# Side-chain replacements in a minibinder against a ChrR-like cupin

The target was a ChrR-like cupin domain-containing protein from Alphaproteobacteria.

Target sequence: MTNIPTLKDIKFGPMPAIEGLEVRVLDVDLDRQIADAVFRFPPNQLVAMHRHVSQTNMMILDGELQIFEEDGSIRDRRTAGKYYRGTRDDAHTEGGGPDGAIVLYSVRGHGVAEIIEILDDKGDVLGALTFNDVAAIEAAQSA

Starting minibinder sequence: SEFLVPIAEEFLKKMKRAKGSKNRETIIKKYNQMESLIKAMKKGDSPELEKELIKIIKEMKKLVQ

Co-folded model of the target and the binder:
């Protein structure tokens, strides 16, 4: 019987420019604009406010991902074992619950470079995560 | 984008410790190319600079393995 890779076998590294967040890029295809990455969220810490430019689907692999509206109200609490299609592109933030979260993100683009836009407290774009960024993370990460 | 320069700088830190005598001259050349590329990207990023960065990262990883 062949062992199926488990969550403990994922070699996470620090996500550049985001303290506390860890990442393992699983697949990148720049021509097709596909990116699959697993993120490990620390407990009770929100990432920067952002919105999706490229369709981002997810599956929670462990723990709970908590998603908040721009005004701070709860949008969703997502637990392990369920697949979620990206159907919204409005401003939000997210973070791991009390035990953190491990989340598979599966991204497909539509001809633009951006996966997400990062927003300031006024809703203005501070920067973006792009498919090239994900490809660079993949290229640089440990085998 | 704003993520690529930090990625490249962290990678270069790792490469300082991984220099091998067999490929030393080629590694130093690519290291210098990458520093120049990072400097250019800080002055003005472009898709062409980013693709070249990714290419050089991949080439250097092959040389140190």
């Amino acid at each position: 019987m062949t062992n199926i890779p488990t969550l403990k076998d994922i070699k996470f590294g620090p996500m550049p420019a985001i303290e506390g967040l860890e990442v393992r890029v699983l697949d990148v295809d720049l021509d097709r604009q596909i990116a699959d990455a697993v993120f490990r969220f620390p407990p009770n810490q929100l990432v920067a406010m952002h919105r999706h430019v490229s369709q981002t689907n997810m599956m929670i692999l462990d723990g709970e991902l908590q998603i908040f509206e721009e005004d701070g109200s709860i949008r969703d609490r997502r637990t392990a074992g369920k697949y979620y299609r990206g159907t919204r592109d409005d401003a939000h933030t997210e973070g791991g619950g009390p035990d953190g979260a491990i989340v598979l993100y599966s991204v497909r683009g539509h001809g633009v470079a951006e996966i997400i836009e990062i927003l300031d407290d006024k809703g203005d774009v501070l920067g973006a995560l792009t498919f090239n960024d994900v490809a660079a993370i993949e290229a640089a990460q440990s085998a | 984008s704003e993520f690529l320069v930090p990625i490249a700088e962290e990678f270069l830190k790792k490469m300082k410790r991984a220099k091998g005598s067999k490929n030393r001259e080629t590694i130093i050349k690519k290291y210098n190319q990458m520093e120049s590329l990072i400097k250019a990207m800080k002055k003005g990023d472009s898709p062409e600079l980013e693709k070249e960065l990714i290419k050089i990262i991949k080439e250097m990883k092959k040389l140190v393995q």

All structures and binding effects described here were model predictions, and experiments might show otherwise.

## Ile57 to Thr

Between the starting design and a variant changing binder Ile57 to Thr, the better predicted binder was by far the starting design. Ile57, in the third helix, had rested against Ala139 and Ala140 of a target helix. The variant could not be placed reliably on the target, perhaps because the smaller, polar threonine covered these alanines poorly. The starting design remained the incumbent, the best design so far.

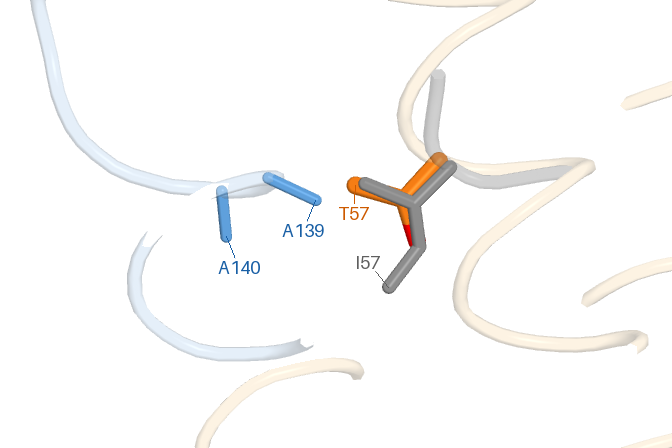
Binder Ile57 (gray) to Thr (orange), with target Ala139 and Ala140 in blue. The close-ups each come from a single predicted structure, whose polar contacts are dashed; a bond that most other predictions lack is treated as absent in the text.

## Glu2 to Gly

Changing Glu2 to Gly in the binder's opening loop was predicted to be affinity-neutral. Glutamate had lain against target Gly127 and hydrogen-bonded to the backbone of Ala128, whereas glycine only grazed Ala128. Those contacts apparently contributed little, and the incumbent was kept.

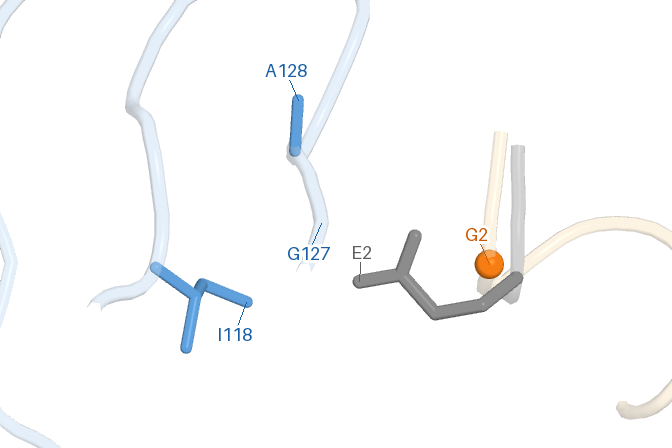
Binder Glu2 to Gly, with target Ile118, Gly127 and Ala128.

## Phe11 to Ile

With binder Phe11 changed to Ile, predicted binding came out far weaker than for the incumbent. The ring had extended from the first helix to target Ala140. No dependable arrangement emerged for the variant, but a shorter, branched side chain may have been unable to span that distance. Phe11 was retained.

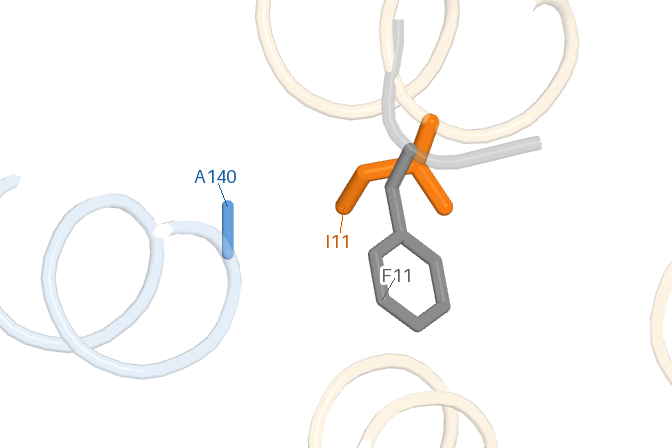
Binder Phe11 to Ile, with target Ala140.

## Lys58 to Ala

When Lys58 in the binder's third helix became Ala, the complex was predicted to be less stable. Lysine had leaned on target Ala139, presumably through the hydrocarbon stretch that alanine lacks. The variant's position on the target was too uncertain to confirm this reading, and the incumbent stood.

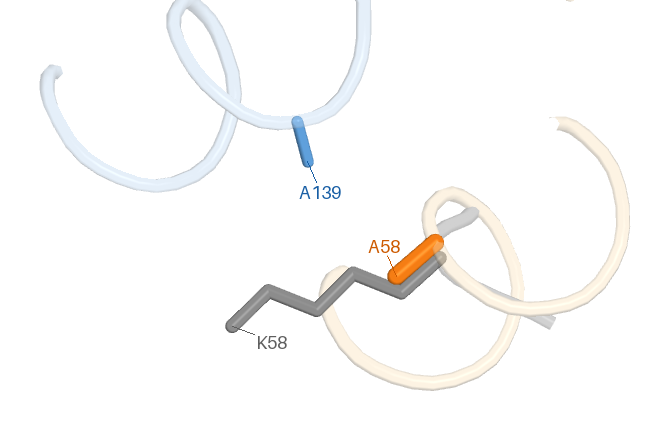
Binder Lys58 to Ala, with target Ala139.

## Ile57 to Met

Of the incumbent and a variant changing binder Ile57 to Met, the variant was predicted to bind far better. Methionine met the same target residues, Ala139 and Ala140. Elsewhere, binder Ile54 gained contact with target Ala135, and the backbone of binder Ser1 formed a hydrogen bond to target Asp133, although binder Glu50 also came near that like-charged aspartate. Binder Glu2 lost its packing against target Gly127, and binder Phe3 left target Met15 and Ile18.

The longer, unbranched side chain may have adapted better to the flat alanine surface and let the helices settle together. This variant became the incumbent.

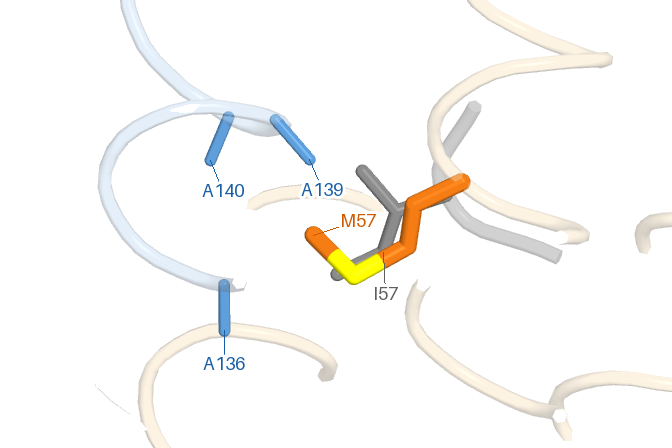
Binder Ile57 to Met, with target Ala136, Ala139 and Ala140.

## Glu50 to Lys

Changing Glu50 to Lys in the binder's third helix sharply reduced predicted affinity. Glutamate had sat near the negative target Asp133, so a positive charge might have seemed suitable. However, it had also touched and hydrogen-bonded to target Asn132, and a lysine side chain cannot accept a hydrogen bond as a carboxylate does. That loss was a plausible cause, though the variant yielded no trustworthy complex to inspect. Glu50 stayed.

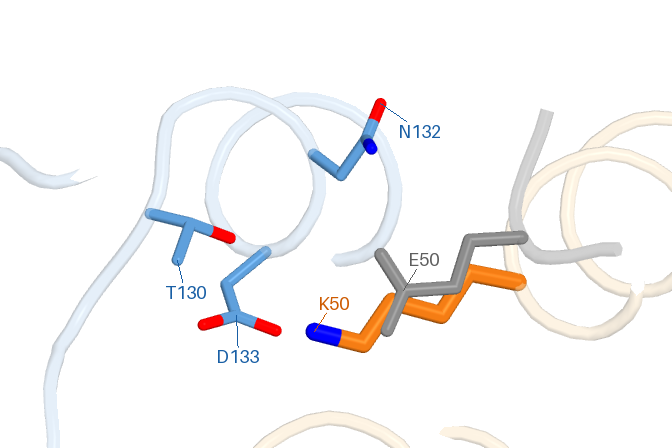
Binder Glu50 to Lys, with target Thr130, Asn132 and Asp133.

## Lys58 to Glu

With binder Lys58 changed to Glu, computed binding came out weaker than for the incumbent. Glutamate preserved the contact with target Ala139 but brought a negative charge near target Glu138, and binder Lys61 lost its hydrogen bond to the backbone of target Ala139. Repulsion probably unsettled this end of the interface, and the replacement was dropped.

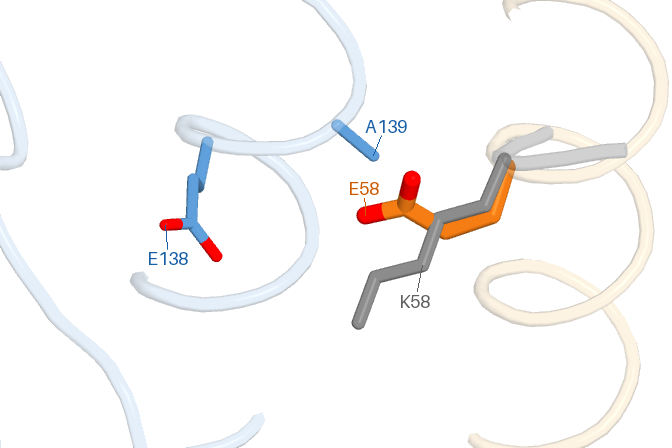
Binder Lys58 to Glu, with target Glu138 and Ala139.

## Glu50 to His

Once binder Glu50 became His, the modelled complex was much less stable. Histidine still touched target Asn132 but made no hydrogen bond to it. Binder Ser1 lost its bond to the backbone of target Ala128 and its own backbone bond to target Asp133, while binder Leu4 parted from target Asn132. New contacts of binder Glu2 with target Gly127 and binder Phe3 with target Pro16 evidently did not compensate. The incumbent was unchanged.

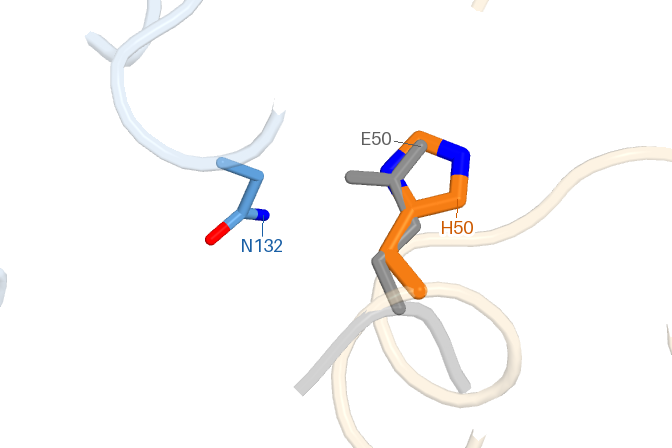
Binder Glu50 to His, with target Asn132.

## Phe3 to Ile

Between the incumbent and a variant changing Phe3 to Ile in the binder's first helix, the better predicted binder was the variant. Phenylalanine had touched target Ala17, Ile118, Ala128, Leu129 and Asp133, of which isoleucine kept only Asp133. Meanwhile, the backbone of binder Pro47 gained a hydrogen bond to target Asn132.

The reduced packing did not explain the gain, although removing the ring may have let the binder sit better against the target helix. The variant, carrying both Ile3 and Met57, became the incumbent.

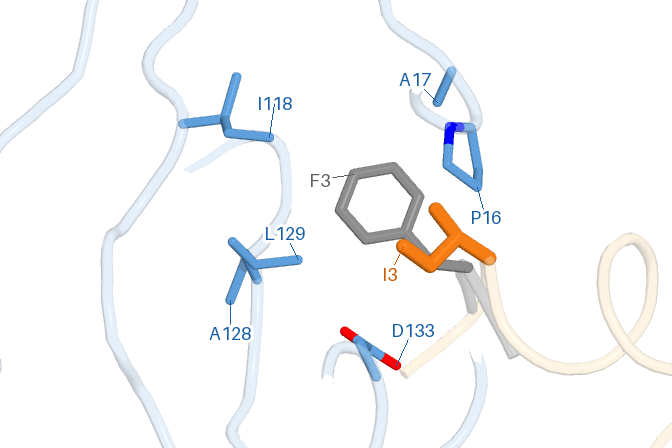
Binder Phe3 to Ile, with target Pro16, Ala17, Ile118, Ala128, Leu129 and Asp133.

## Lys61 to Leu

Changing Lys61 to Leu in the binder's third helix was neutral for predicted affinity. Lysine had hydrogen-bonded to the target backbone at Glu138, Ala139 and Gln141, near the end of the helix. Leucine instead lay against target Ala139, Ser142 and Ala143, and binder Phe11 exchanged target Ala140 for Ala143. Nonpolar contact seemed to offset the lost bonds, and the incumbent kept Lys61.

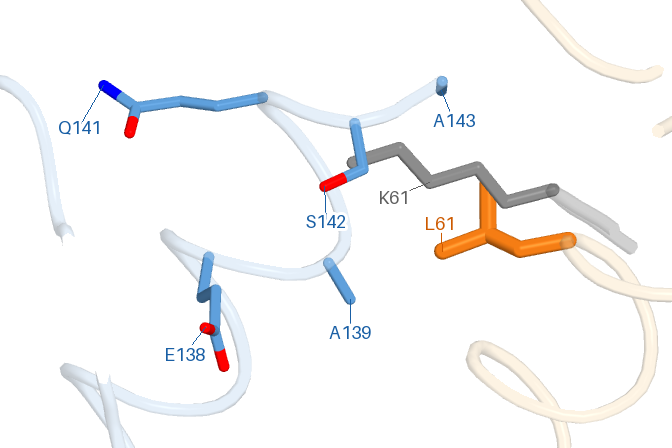
Binder Lys61 to Leu, with target Glu138, Ala139, Gln141, Ser142 and Ala143.

## Leu4 to Asn

With Leu4 in the binder's first helix changed to Asn, modelled binding came out much weaker. Leucine had covered target Asn132 and Ala136, and asparagine gave up that packing for a hydrogen bond to target Asp133. A polar bond competing with water was probably a poor substitute for hydrophobic cover. Leu4 was kept.

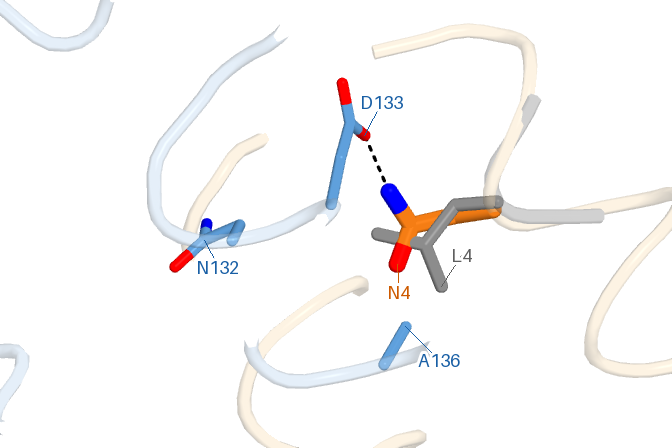
Binder Leu4 to Asn, with target Asn132, Asp133 and Ala136.

## Lys51 to Arg

When Lys51 in the binder's third helix became Arg, the complex was expected to be about as stable as before. Lysine had only brushed target Asn132, whereas arginine reached target Leu30. The charge was conserved and the new contact appeared peripheral. The replacement was not carried forward.

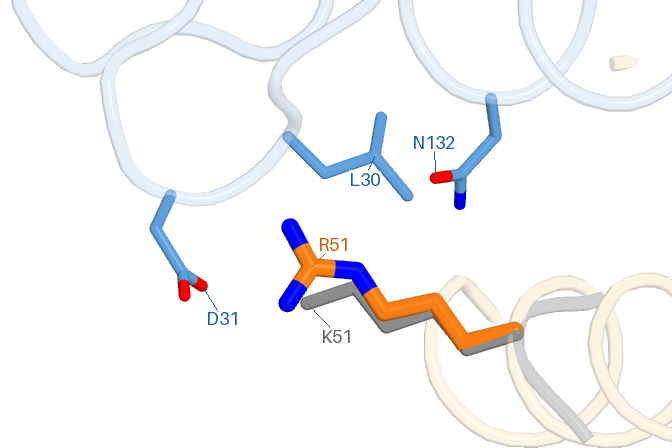
Binder Lys51 to Arg, with target Leu30, Asp31 and Asn132.

## Phe11 to Tyr

Of the incumbent and a variant changing binder Phe11 to Tyr, neither was clearly the better predicted binder. Both rings rested on target Ala140. Together with the isoleucine result, this suggested that the reach or flat face of the ring mattered, while an added hydroxyl made little difference. Phe11 remained.

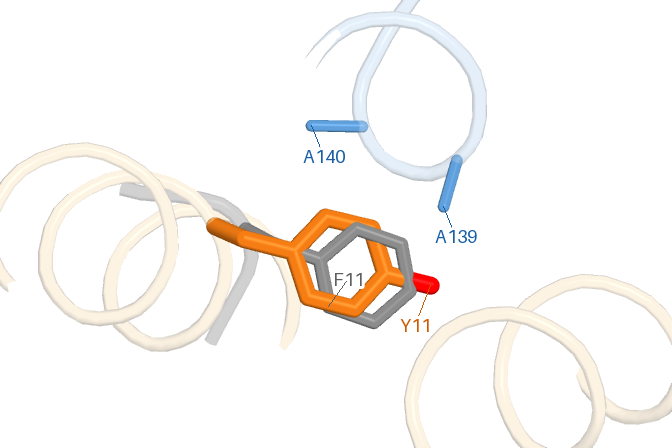
Binder Phe11 to Tyr, with target Ala139 and Ala140.

## Ile28 to Glu

Changing Ile28 to Glu in the binder's second helix left computed affinity essentially unchanged. Neither side chain made lasting contact with the target, which probably explained why so different a residue was tolerated. The incumbent was retained.

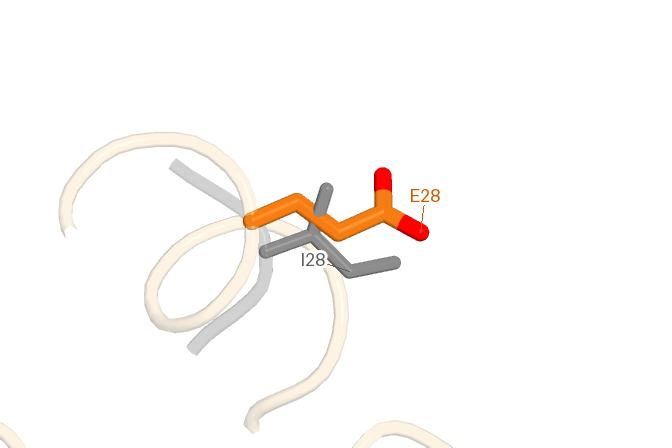
Binder Ile28 to Glu, with no target residue near enough to be drawn.

## Ile54 to Glu

With binder Ile54 changed to Glu, predicted binding came out far below that of the incumbent. From the third helix, isoleucine had nestled against target Asn132, Ala135 and Ala136. No convincing binding arrangement was found for the variant, plausibly because burying a carboxylate against alanines is costly. The replacement was discarded.

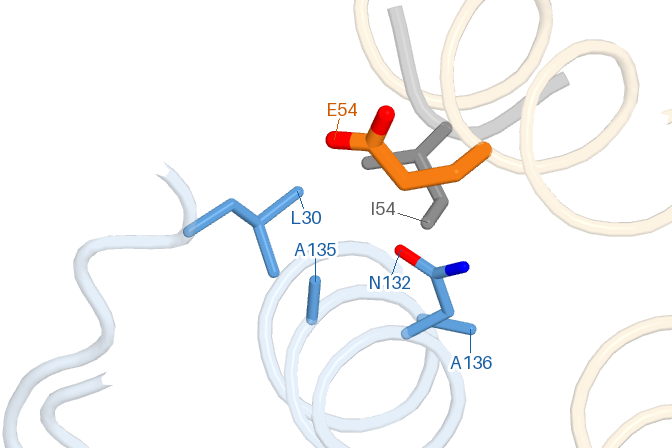
Binder Ile54 to Glu, with target Leu30, Asn132, Ala135 and Ala136.

## Glu50 to Ser

After binder Glu50 became Ser, the predicted complex was far less stable. Like histidine, serine touched target Asn132 without hydrogen-bonding to it. The backbone bond from binder Pro47 to that asparagine also vanished, as did the backbone-mediated bonds between binder Ser1 and target Ala128 and Asp133, although binder Ile3 gained contact with target Leu129. Glutamate thus appeared to support a wider polar network, and it was kept.

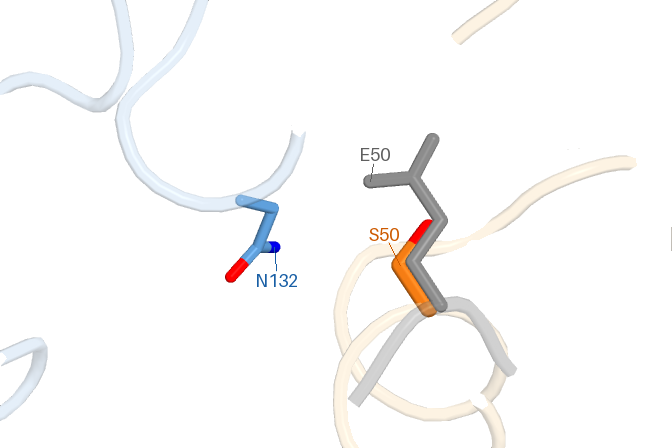
Binder Glu50 to Ser, with target Asn132.

## Ile7 to Phe

Between the incumbent and a variant changing Ile7 to Phe in the binder's first helix, the incumbent was predicted to bind much better. Isoleucine had fitted against target Pro16, Ala136 and Ile137. Phenylalanine kept Pro16 and Ile137 but traded Ala136 for target Met15. Binder Ile3 and Pro6 gained contacts with target Leu129 and Pro16, respectively, while binder Leu4 lost target Asn132. The ring may have been poorly shaped for this site, shifting the binder's helix. Ile7 stayed.

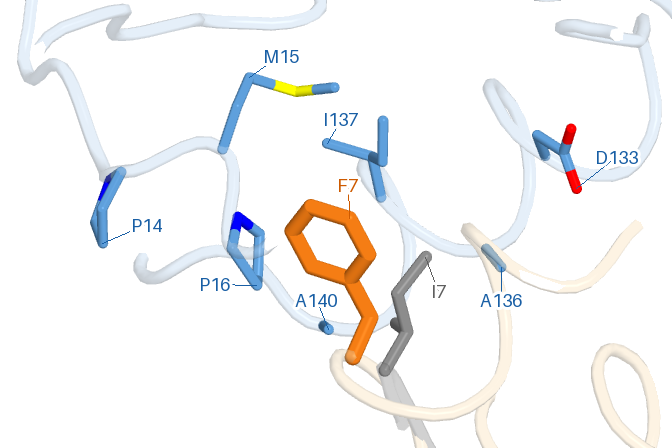
Binder Ile7 to Phe, with target residues including Met15, Pro16, Ala136 and Ile137.

## Ile7 to Met

Changing binder Ile7 to Met greatly reduced predicted affinity. Methionine touched target Pro16, Ala136 and Ile137 just as isoleucine had, so the contacts did not account for the loss. Both replacements at this position were consistent with a preference for isoleucine's compact, branched shape. The incumbent stood.

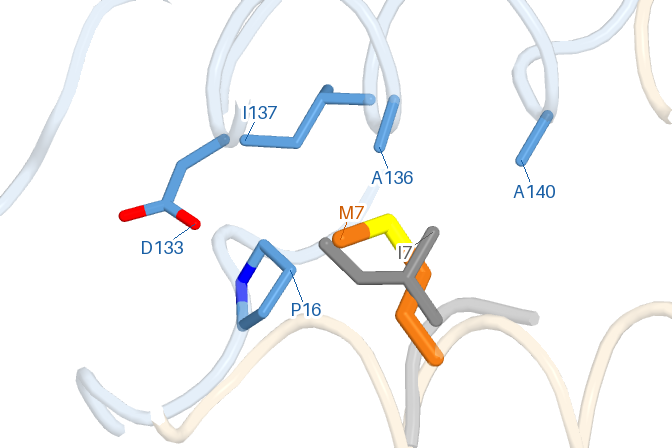
Binder Ile7 to Met, with target residues including Pro16, Ala136 and Ile137.

## The design carrying Phe3 to Ile and Ile57 to Met

The best design overall combined Ile57 to Met with Phe3 to Ile. It was predicted to bind far better than the starting design, and its interface was modelled with confidence.

Final sequence: SEILVPIAEEFLKKMKRAKGSKNRETIIKKYNQMESLIKAMKKGDSPELEKELIKIMKEMKKLVQ

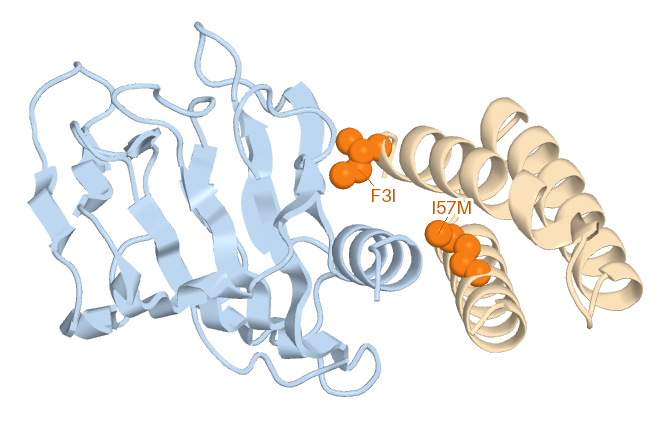
The whole final complex, with the target pale blue, the binder pale orange, and binder Ile3 and Met57 as orange spheres.

## What the target wants from a binder

The predictions favored hydrophobic cover over the target's alanine-rich helix, from Asn132 to Ala140, supplied by the binder's first and third helices. Binder Leu4, Ile7, Phe11, Ile54 and Met57 carried this packing, and shape appeared to matter alongside hydrophobicity. Among the residues tried, position 7 favored isoleucine, position 11 an aromatic ring and position 57 methionine. At position 3, isoleucine was preferred to phenylalanine despite touching less of the target.

Among the polar contacts, the predictions strongly favored binder Glu50, hydrogen-bonded to target Asn132, even with a like charge nearby. Lysine was preferred at binder position 58, while position 61 accepted either lysine or leucine. Binder Ser1 also formed hydrogen bonds but was never varied, and positions 2, 28 and 51 tolerated the replacements tried.

The binder changes to avoid, according to the predictions, were polar residues at positions 4, 54 and 57, larger or longer side chains at 7, loss of the ring at 11, loss of glutamate at 50, and either alanine or a negative charge at 58, beside target Glu138.